# Editing an antibody against an Lrp/AsnC family regulator

The target is an Lrp/AsnC family transcriptional regulator from Phyllobacteriaceae.

Target sequence: MKCVFVQFRCRPGTTYDVADEIARREIHSELYSTSGEYDLLAKLYIPEEEDIGRFINDRLLDIDGIERSLTTLTFRAF

Starting antibody Fv, numbered sequentially along each chain: VH: QVQLQESGPGLVKPSETLSLTCTVSGGSISASYVSWGWIRQPPGKGLEWIGSILHTGRTKYNPSLKSRVTISVDTSKNQFSLKMNSMTAADTAVYYCAREEDDIDDGLVMVIRNFFAYWGQGTLVTVSS VL: QSALTQPPSVSGAPGQRVAISCTGSSANIGSGDGVHWYQQLPRTAPKLLIYGDDKRASGVPDRFSGSQSGTSASLVITGLQPEDEADYFCQSRDDSLKTKVFGTGTKVTVL

Predicted structure:
Amino acid sequence: MKCVFVQFRCRPGTTYDVADEIARREIHSELYSTSGEYDLLAKLYIPEEEDIGRFINDRLLDIDGIERSLTTLTFRAF
Amino acid sequence: QVQLQESGPGLVKPSETLSLTCTVSGGSISASYVSWGWIRQPPGKGLEWIGSILHTGRTKYNPSLKSRVTISVDTSKNQFSLKMNSMTAADTAVYYCAREEDDIDDGLVMVIRNFFAYWGQGTLVTVSS
Amino acid sequence: QSALTQPPSVSGAPGQRVAISCTGSSANIGSGDGVHWYQQLPRTAPKLLIYGDDKRASGVPDRFSGSQSGTSASLVITGLQPEDEADYFCQSRDDSLKTKVFGTGTKVTVL
């Protein structure tokens, strides 16, 4: 399993609707609302054989209310 | 280069169902960061988004049309399709298929834009008895 | 029924500048979703010109430019050419209608 973090910036007033839809899809291990440039932070475990961009695109990026996402790759857990 | 081509009947009787297919060539319908859309234009008038589909089968529809529209995808044929029930004279239009895109940087930063980068040539559908 | 209003027509002589407005609301252009612009030559499909307010699509000359401010957007054509005679449409997301909306269209005439 590959661990990645995805941050979402949401249109004003849509953040909790987006969070509810992410939660309904049940593909994240953790999901938080955050301060700063982004509104949500999701932790994902992606199968090693999967393309990270395709996995995220197919499962998350069609959710209404998302304006922008940033994917942070990880290399090693400590 | 990606090309899109609409196919289907040019004439539909009132109350019947329109069925159109868009064939994608020069690229895969399963490409990441794109959606596949239907847009229509009544003669001499503006454009109306009907709906869009991902290669996964997940759809979004214009709420004003949602009750009578179904969009589907067949990835093995590199095609997606439109069905629109209960056609009336007001549905007479040129129907376009298009590839919808977002702004992407290196697969890591995605800016959701939903612009229509590639269009089919369009097919006129007339609703008449 | 369009949430985005454009002037029906604008005109200019060759070499002149024309501007096309796209007037919306806080529910669409004002939400910061990005405005896109399309050129439609007679009896052809629309072609993308500008996306994300101000980014030119591949192959579009730099005499086409876009901007957005408040609840309005503008497409500017400088150095107007005979081949620019076409219909132009803006596009935005509308959060109230929960749909994608196109502008009413503007015919550009080259005198």

All structures and binding effects here are computed rather than measured, and could be mistaken.

## VH E101S + I112R

In CDR-H3, E101 has no steady target contact, while I112 packs against target I66 and E67 and pairs with E67's backbone. What do serine and arginine do here?

Result: Predicted binding is improved, and this becomes the parent sequence. R112 keeps the E67 contacts and hydrogen-bonds to the backbone of target L61 and I66, although VL loses some contact with target R11 and D64. Arginine's reach toward backbone oxygens may explain the gain, but S101, still away from the target, could contribute.

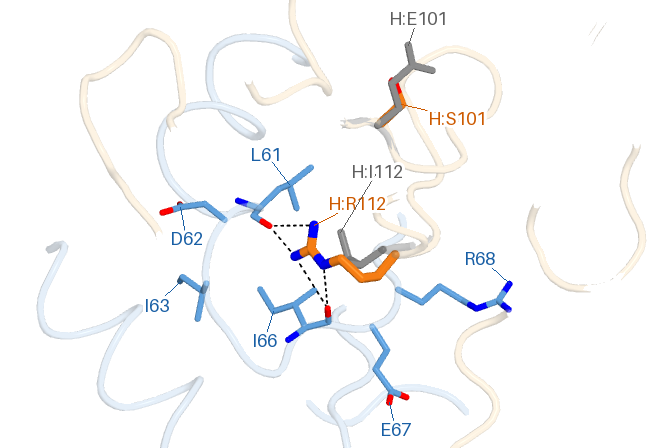
VH E101S + I112R near target L61, I66 and E67, with old side chains gray, new ones orange and target residues blue. In every panel, a dashed line is a polar contact in that particular model; a bond that most other predictions lack is treated as absent in the text.

## VH L108I + R112G

L108 pairs with target T71's backbone and rests against T71 and L73. Can it become isoleucine while R112, which bonds to target L61, I66 and E67, becomes glycine?

Result: The design is far less likely to bind, by the model, and has no reliable pose. Glycine removes arginine's side-chain bonds and may loosen the loop, though isoleucine could also be responsible.

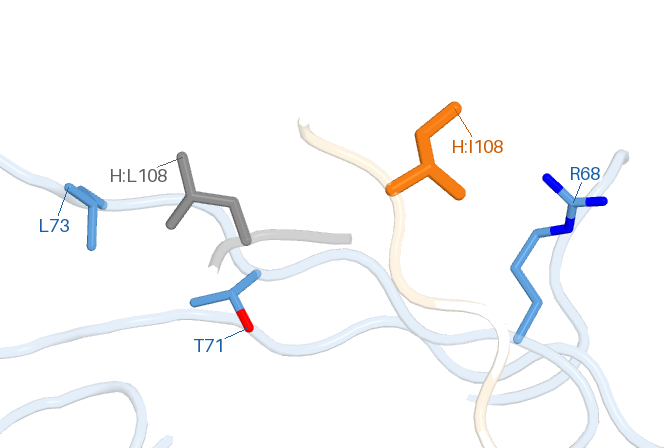
VH L108I overlaid on the parent's pose, near target T71 and L73.

## VH Y33K + L108I

Y33 in CDR-H1 lies against target G53, N57 and L61, hydrogen-bonding to the first two. What if it becomes lysine, with isoleucine again replacing L108 beside target T71 and L73?

Result: Predicted binding is sharply reduced, with no dependable placement. Lysine probably cannot replace the ring's broad surface, but L108I is never tested alone, so the cause stays open.

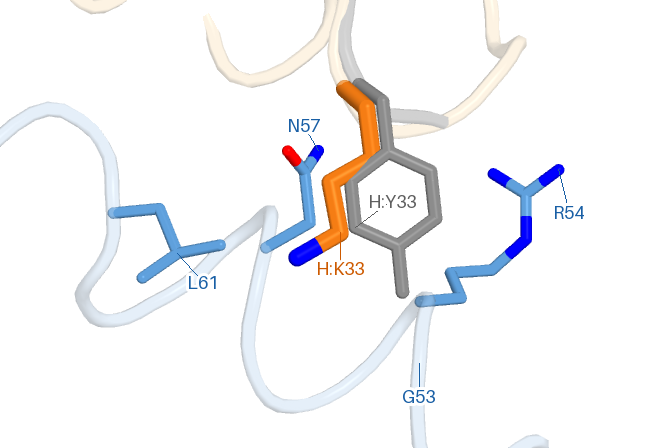
VH Y33K overlaid on the parent's pose, near target G53, N57 and L61.

## VH R58Y + R112P

R58 in CDR-H2 packs against target R25 and forms a salt bridge with D62, while R112 pairs with target E67's backbone. How do tyrosine and proline compare?

Result: The pair is predicted to impair binding severely, leaving the complex uncertain. Tyrosine lacks the charge for a salt bridge and proline lacks a backbone NH, so either could be costly.

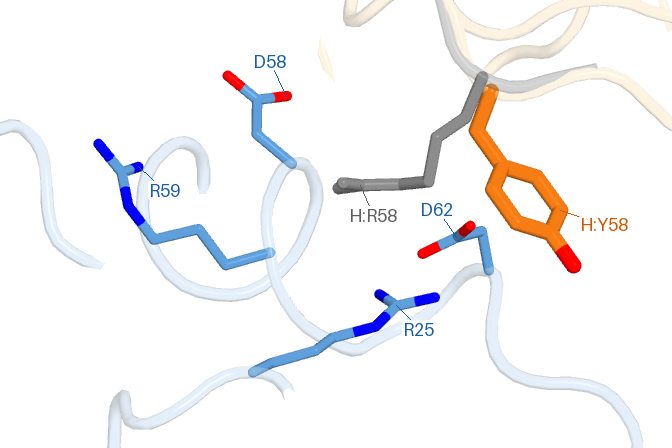
VH R58Y overlaid on the parent's pose, near target R25 and D62.

## VH R58K

Can lysine, also positive, stand in for R58 beside target R25 and D62?

Result: Predicted binding is reduced. K58 keeps the salt bridge and bonds to D62's backbone, but stops packing against R25, and VH Y33, T56 and K60 each lose a contact. Arginine's flat guanidinium group seems to matter beyond its charge.

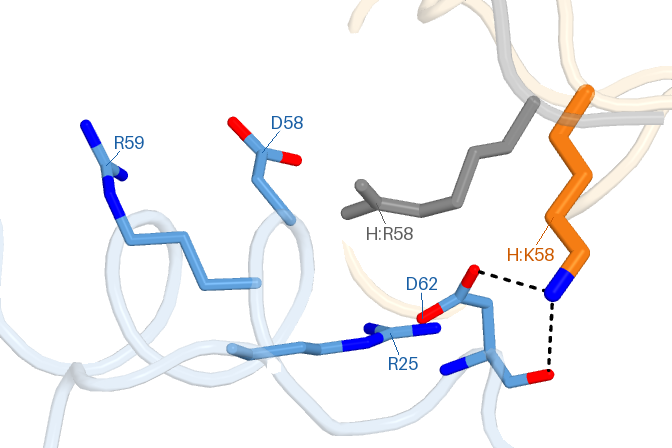
VH R58K near target R25, D58 and D62.

## VH L54P

L54 in CDR-H2 leans on target D62. What happens with proline?

Result: By the model, binding is much less likely, and no clear pose emerges. Proline's constrained backbone may distort a loop that carries several contacts.

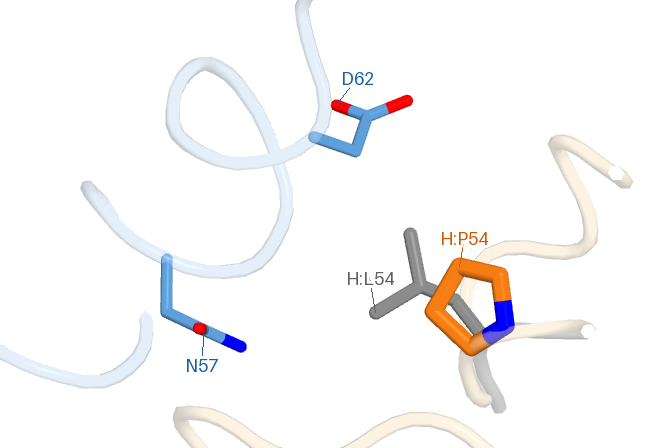
VH L54P overlaid on the parent's pose, near target N57 and D62.

## VL D95S

D95 in CDR-L3 forms a salt bridge with target R11. How does neutral serine fare?

Result: Predicted binding falls steeply, and the antibody cannot be placed with confidence. Losing a negative charge beside R11 is a plausible cause.

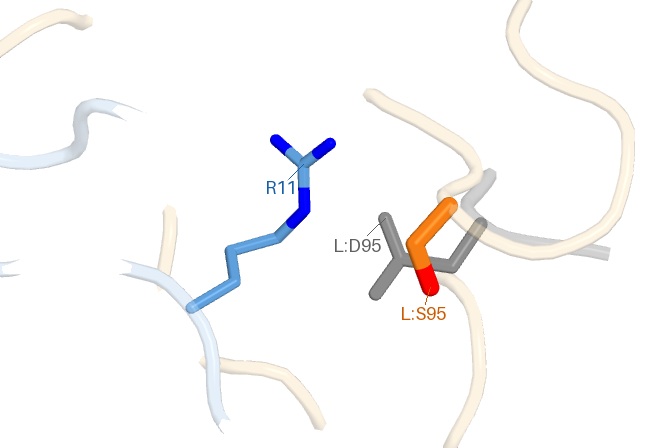
VL D95S overlaid on the parent's pose, near target R11.

## VH T56I

T56 in CDR-H2 packs against target D58. What does isoleucine change?

Result: The edit is predicted to improve binding and joins the parent sequence. I56 touches the same residue. Its larger nonpolar surface may fit more snugly, though the contacts alone do not explain the gain.

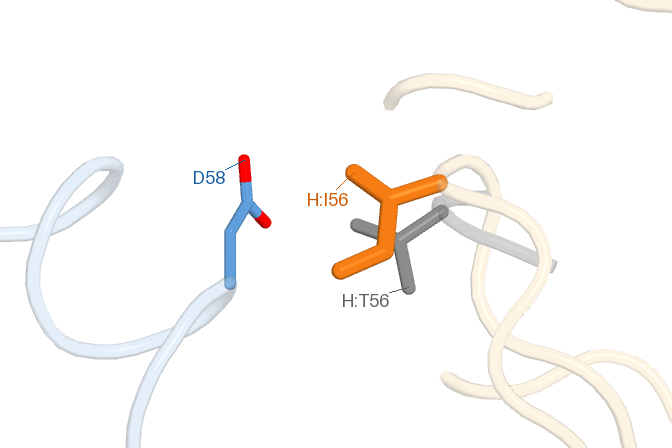
VH T56I beside target D58.

## VH Y33T

Y33 covers target G53, N57 and L61. Can the smaller threonine take its place?

Result: Predicted binding is reduced. T33 only grazes N57, suggesting that this patch needs a larger side chain to cover it.

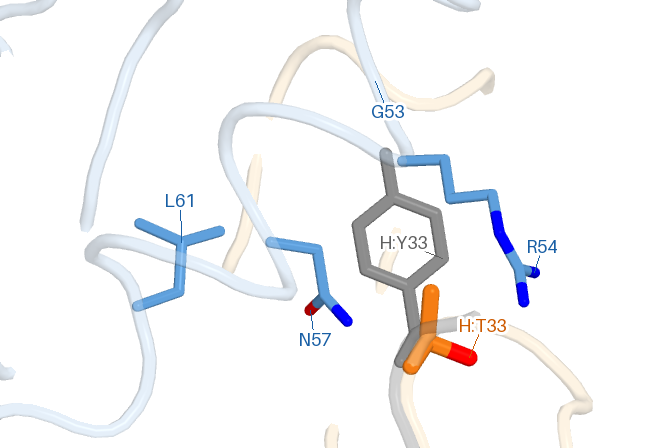
VH Y33T near target G53, N57 and L61.

## VH M110L

M110 in CDR-H3 packs against target L61 and pairs with S69's backbone. Is leucine interchangeable with it?

Result: The design is far less likely to bind, by the model. The backbone bond survives, but the L61 contact disappears. Branched leucine probably lacks methionine's reach and flexibility.

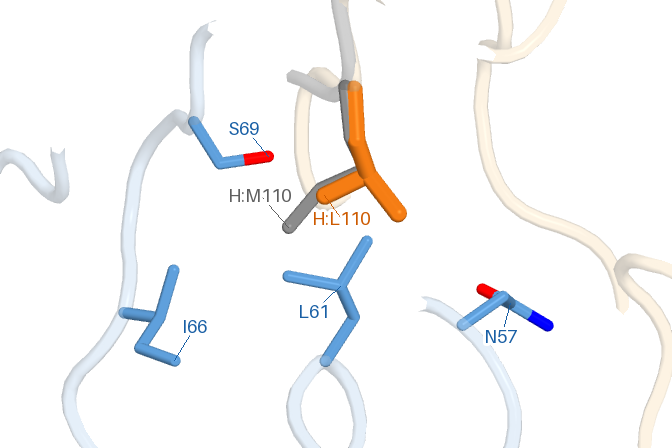
VH M110L near target L61 and S69.

## VH R58L

R58 contacts target R25, D62 and the backbone of D58. How does nonpolar leucine do there?

Result: The edit is predicted to impair binding greatly, and no trustworthy pose is found. Leucine removes the like charge beside R25, but losing the salt bridge and hydrogen bond apparently outweighs any relief.

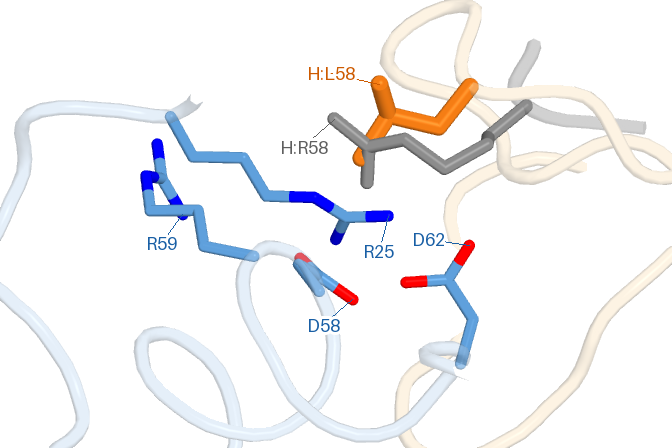
VH R58L overlaid on the parent's pose, near target R25, D58 and D62.

## VH D103E + I104V

Neither D103 nor I104 in CDR-H3 touches the target steadily. Does lengthening one and shortening the other matter?

Result: Predicted binding is improved, and both edits enter the parent sequence. The new residues also stay off the target, so contacts offer no explanation. An effect on loop shape is possible.

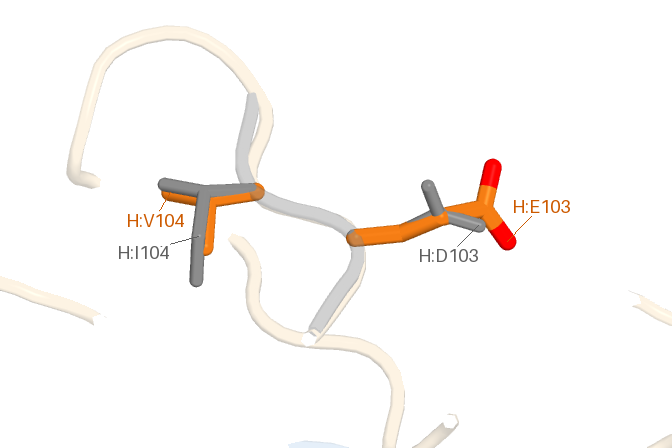
VH D103E + I104V, with no target residue close enough to draw.

## VH S32D + VL D33A

VH S32 brushes target R54 and N57, while VL D33 forms a salt bridge with target R11. What follows from adding one acid and removing another?

Result: The design is less likely to bind, by the model. VH D32 gains a salt bridge with R54 but sits near the target's acidic D51 and D58, and VL A33 loses hold of R11. Either the repulsion or the lost bridge could account for the drop.

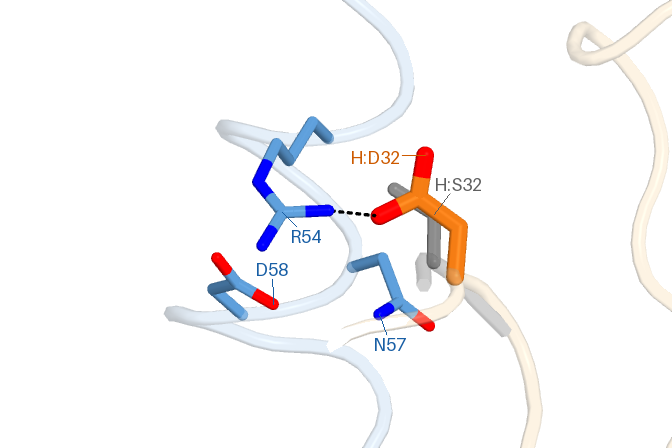
VH S32D near target R54, N57 and D58.

## VH Y33F + M110Q

Y33 hydrogen-bonds to target G53's backbone, and M110 packs against target L61. What do phenylalanine and glutamine offer?

Result: Predicted binding is greatly reduced. F33 still packs against G53 and N57 but loses its hydrogen bonds. Q110 reaches L61 and adds a bond to S69. The missing hydroxyl, or a polar amide against leucine, may be responsible.

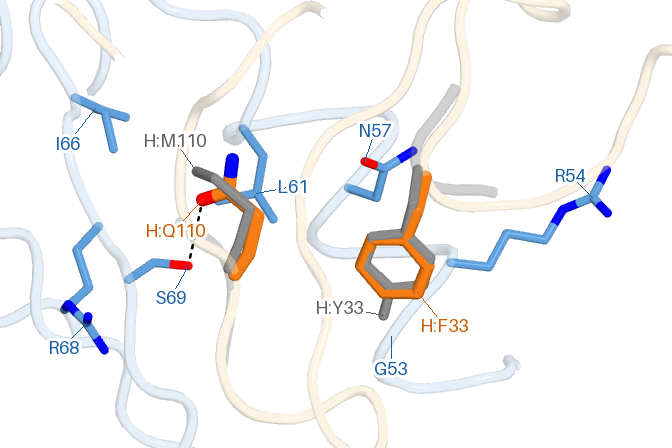
VH Y33F + M110Q near target G53, N57, L61 and S69.

## VH R58N + M110Q

What if glutamine replaces M110 beside target L61 while asparagine replaces R58 beside target R25 and D62?

Result: Together they are predicted to impair binding heavily. N58 hydrogen-bonds to D62 but loses the salt bridge and R25 packing. Q110 keeps methionine's contacts, while VH Y33 and R112 each lose a hydrogen bond. The weaker pairing with D62 may contribute, but the edits cannot be separated.

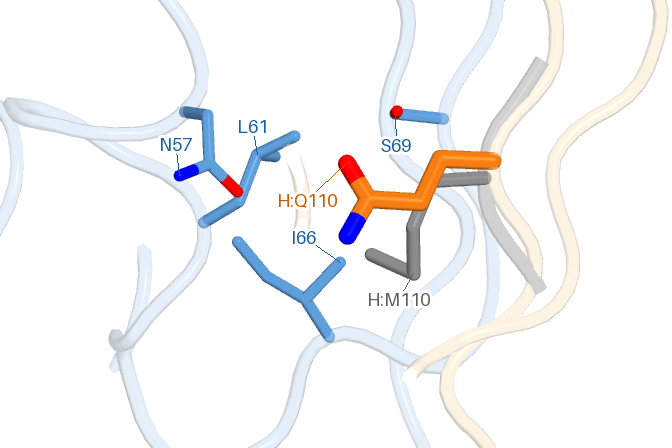
VH M110Q near target L61 and S69.

## VL D33W + R93Y

D33 forms a salt bridge with target R11, and R93 packs against R11 and bridges to target D64. How do two aromatic residues compare?

Result: Binding is much less likely, by the model. W33 packs against R11 and Y93 makes no lasting contact. VH K60 picks up D64 and VL S31 bonds to R11, but these apparently cannot replace the original charge pairs.

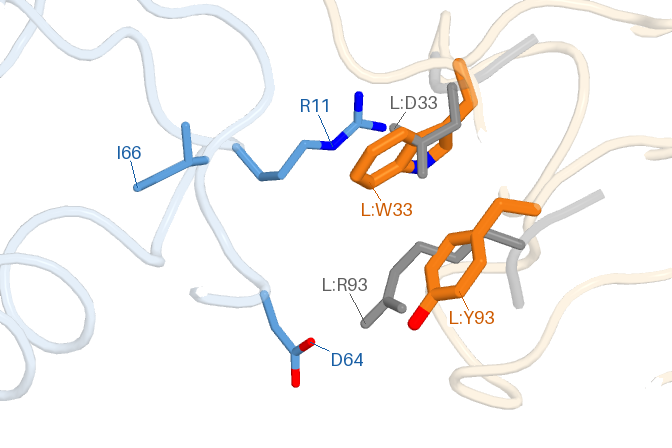
VL D33W + R93Y near target R11 and D64.

## VL D33L + D95E

In this parent, D33 holds target R11 by a salt bridge, while D95 only skims it. What happens with leucine and glutamate?

Result: Predicted binding drops substantially. E95 bridges to R11, L33 packs against target E67, and the positive VL K98 now lies near R11. The new salt bridge seems a poor substitute for D33's, though neither edit is isolated.

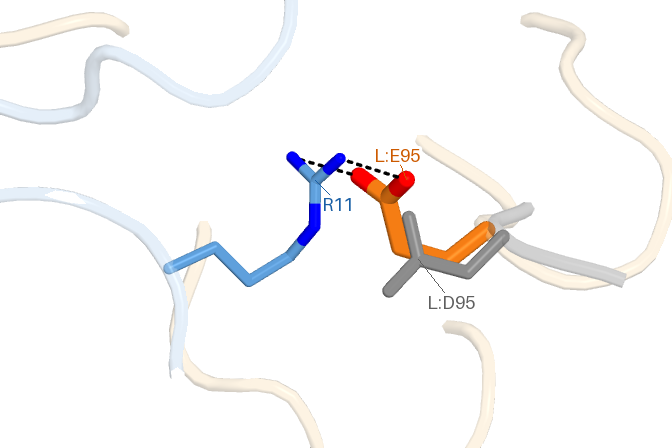
VL D95E beside target R11.

## The best design

The best design carries VH T56I + E101S + D103E + I104V + I112R. Its modelled interface is confident, and predicted binding is greatly improved over the start.

Final sequence: VH: QVQLQESGPGLVKPSETLSLTCTVSGGSISASYVSWGWIRQPPGKGLEWIGSILHIGRTKYNPSLKSRVTISVDTSKNQFSLKMNSMTAADTAVYYCARESDEVDDGLVMVRRNFFAYWGQGTLVTVSS VL: QSALTQPPSVSGAPGQRVAISCTGSSANIGSGDGVHWYQQLPRTAPKLLIYGDDKRASGVPDRFSGSQSGTSASLVITGLQPEDEADYFCQSRDDSLKTKVFGTGTKVTVL

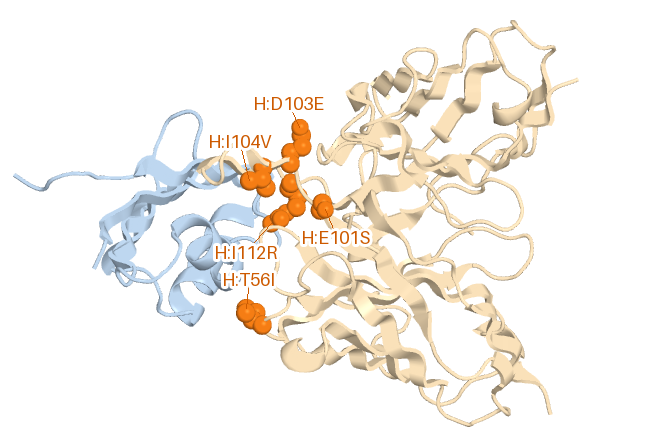
The final complex, with the target pale blue, the antibody pale orange and changed side chains as orange spheres.

## What this target wants

The predictions favor a CDR-H3 that pairs its backbone with the target strand at E67, S69 and T71. Along it, they favor leucine at VH 108, methionine at VH 110 against target L61, and arginine at VH 112 bonding to the backbone of target L61, I63 and I66. The evidence for 108 and 112 comes only from paired edits.

Around the neighboring helix, they favor tyrosine at VH 33 over target G53 and N57, isoleucine at VH 56 against target D58, and arginine at VH 58 beside target R25 and D62. On VL, they favor keeping D33 and D95 near target R11, with R93 facing target D64.

They disfavor proline at VH 54, shrinking VH Y33, replacing VH R58 or M110 even conservatively, and removing the acids around target R11. An added salt bridge does not guarantee better predicted binding, while CDR-H3 residues away from the target can still improve it.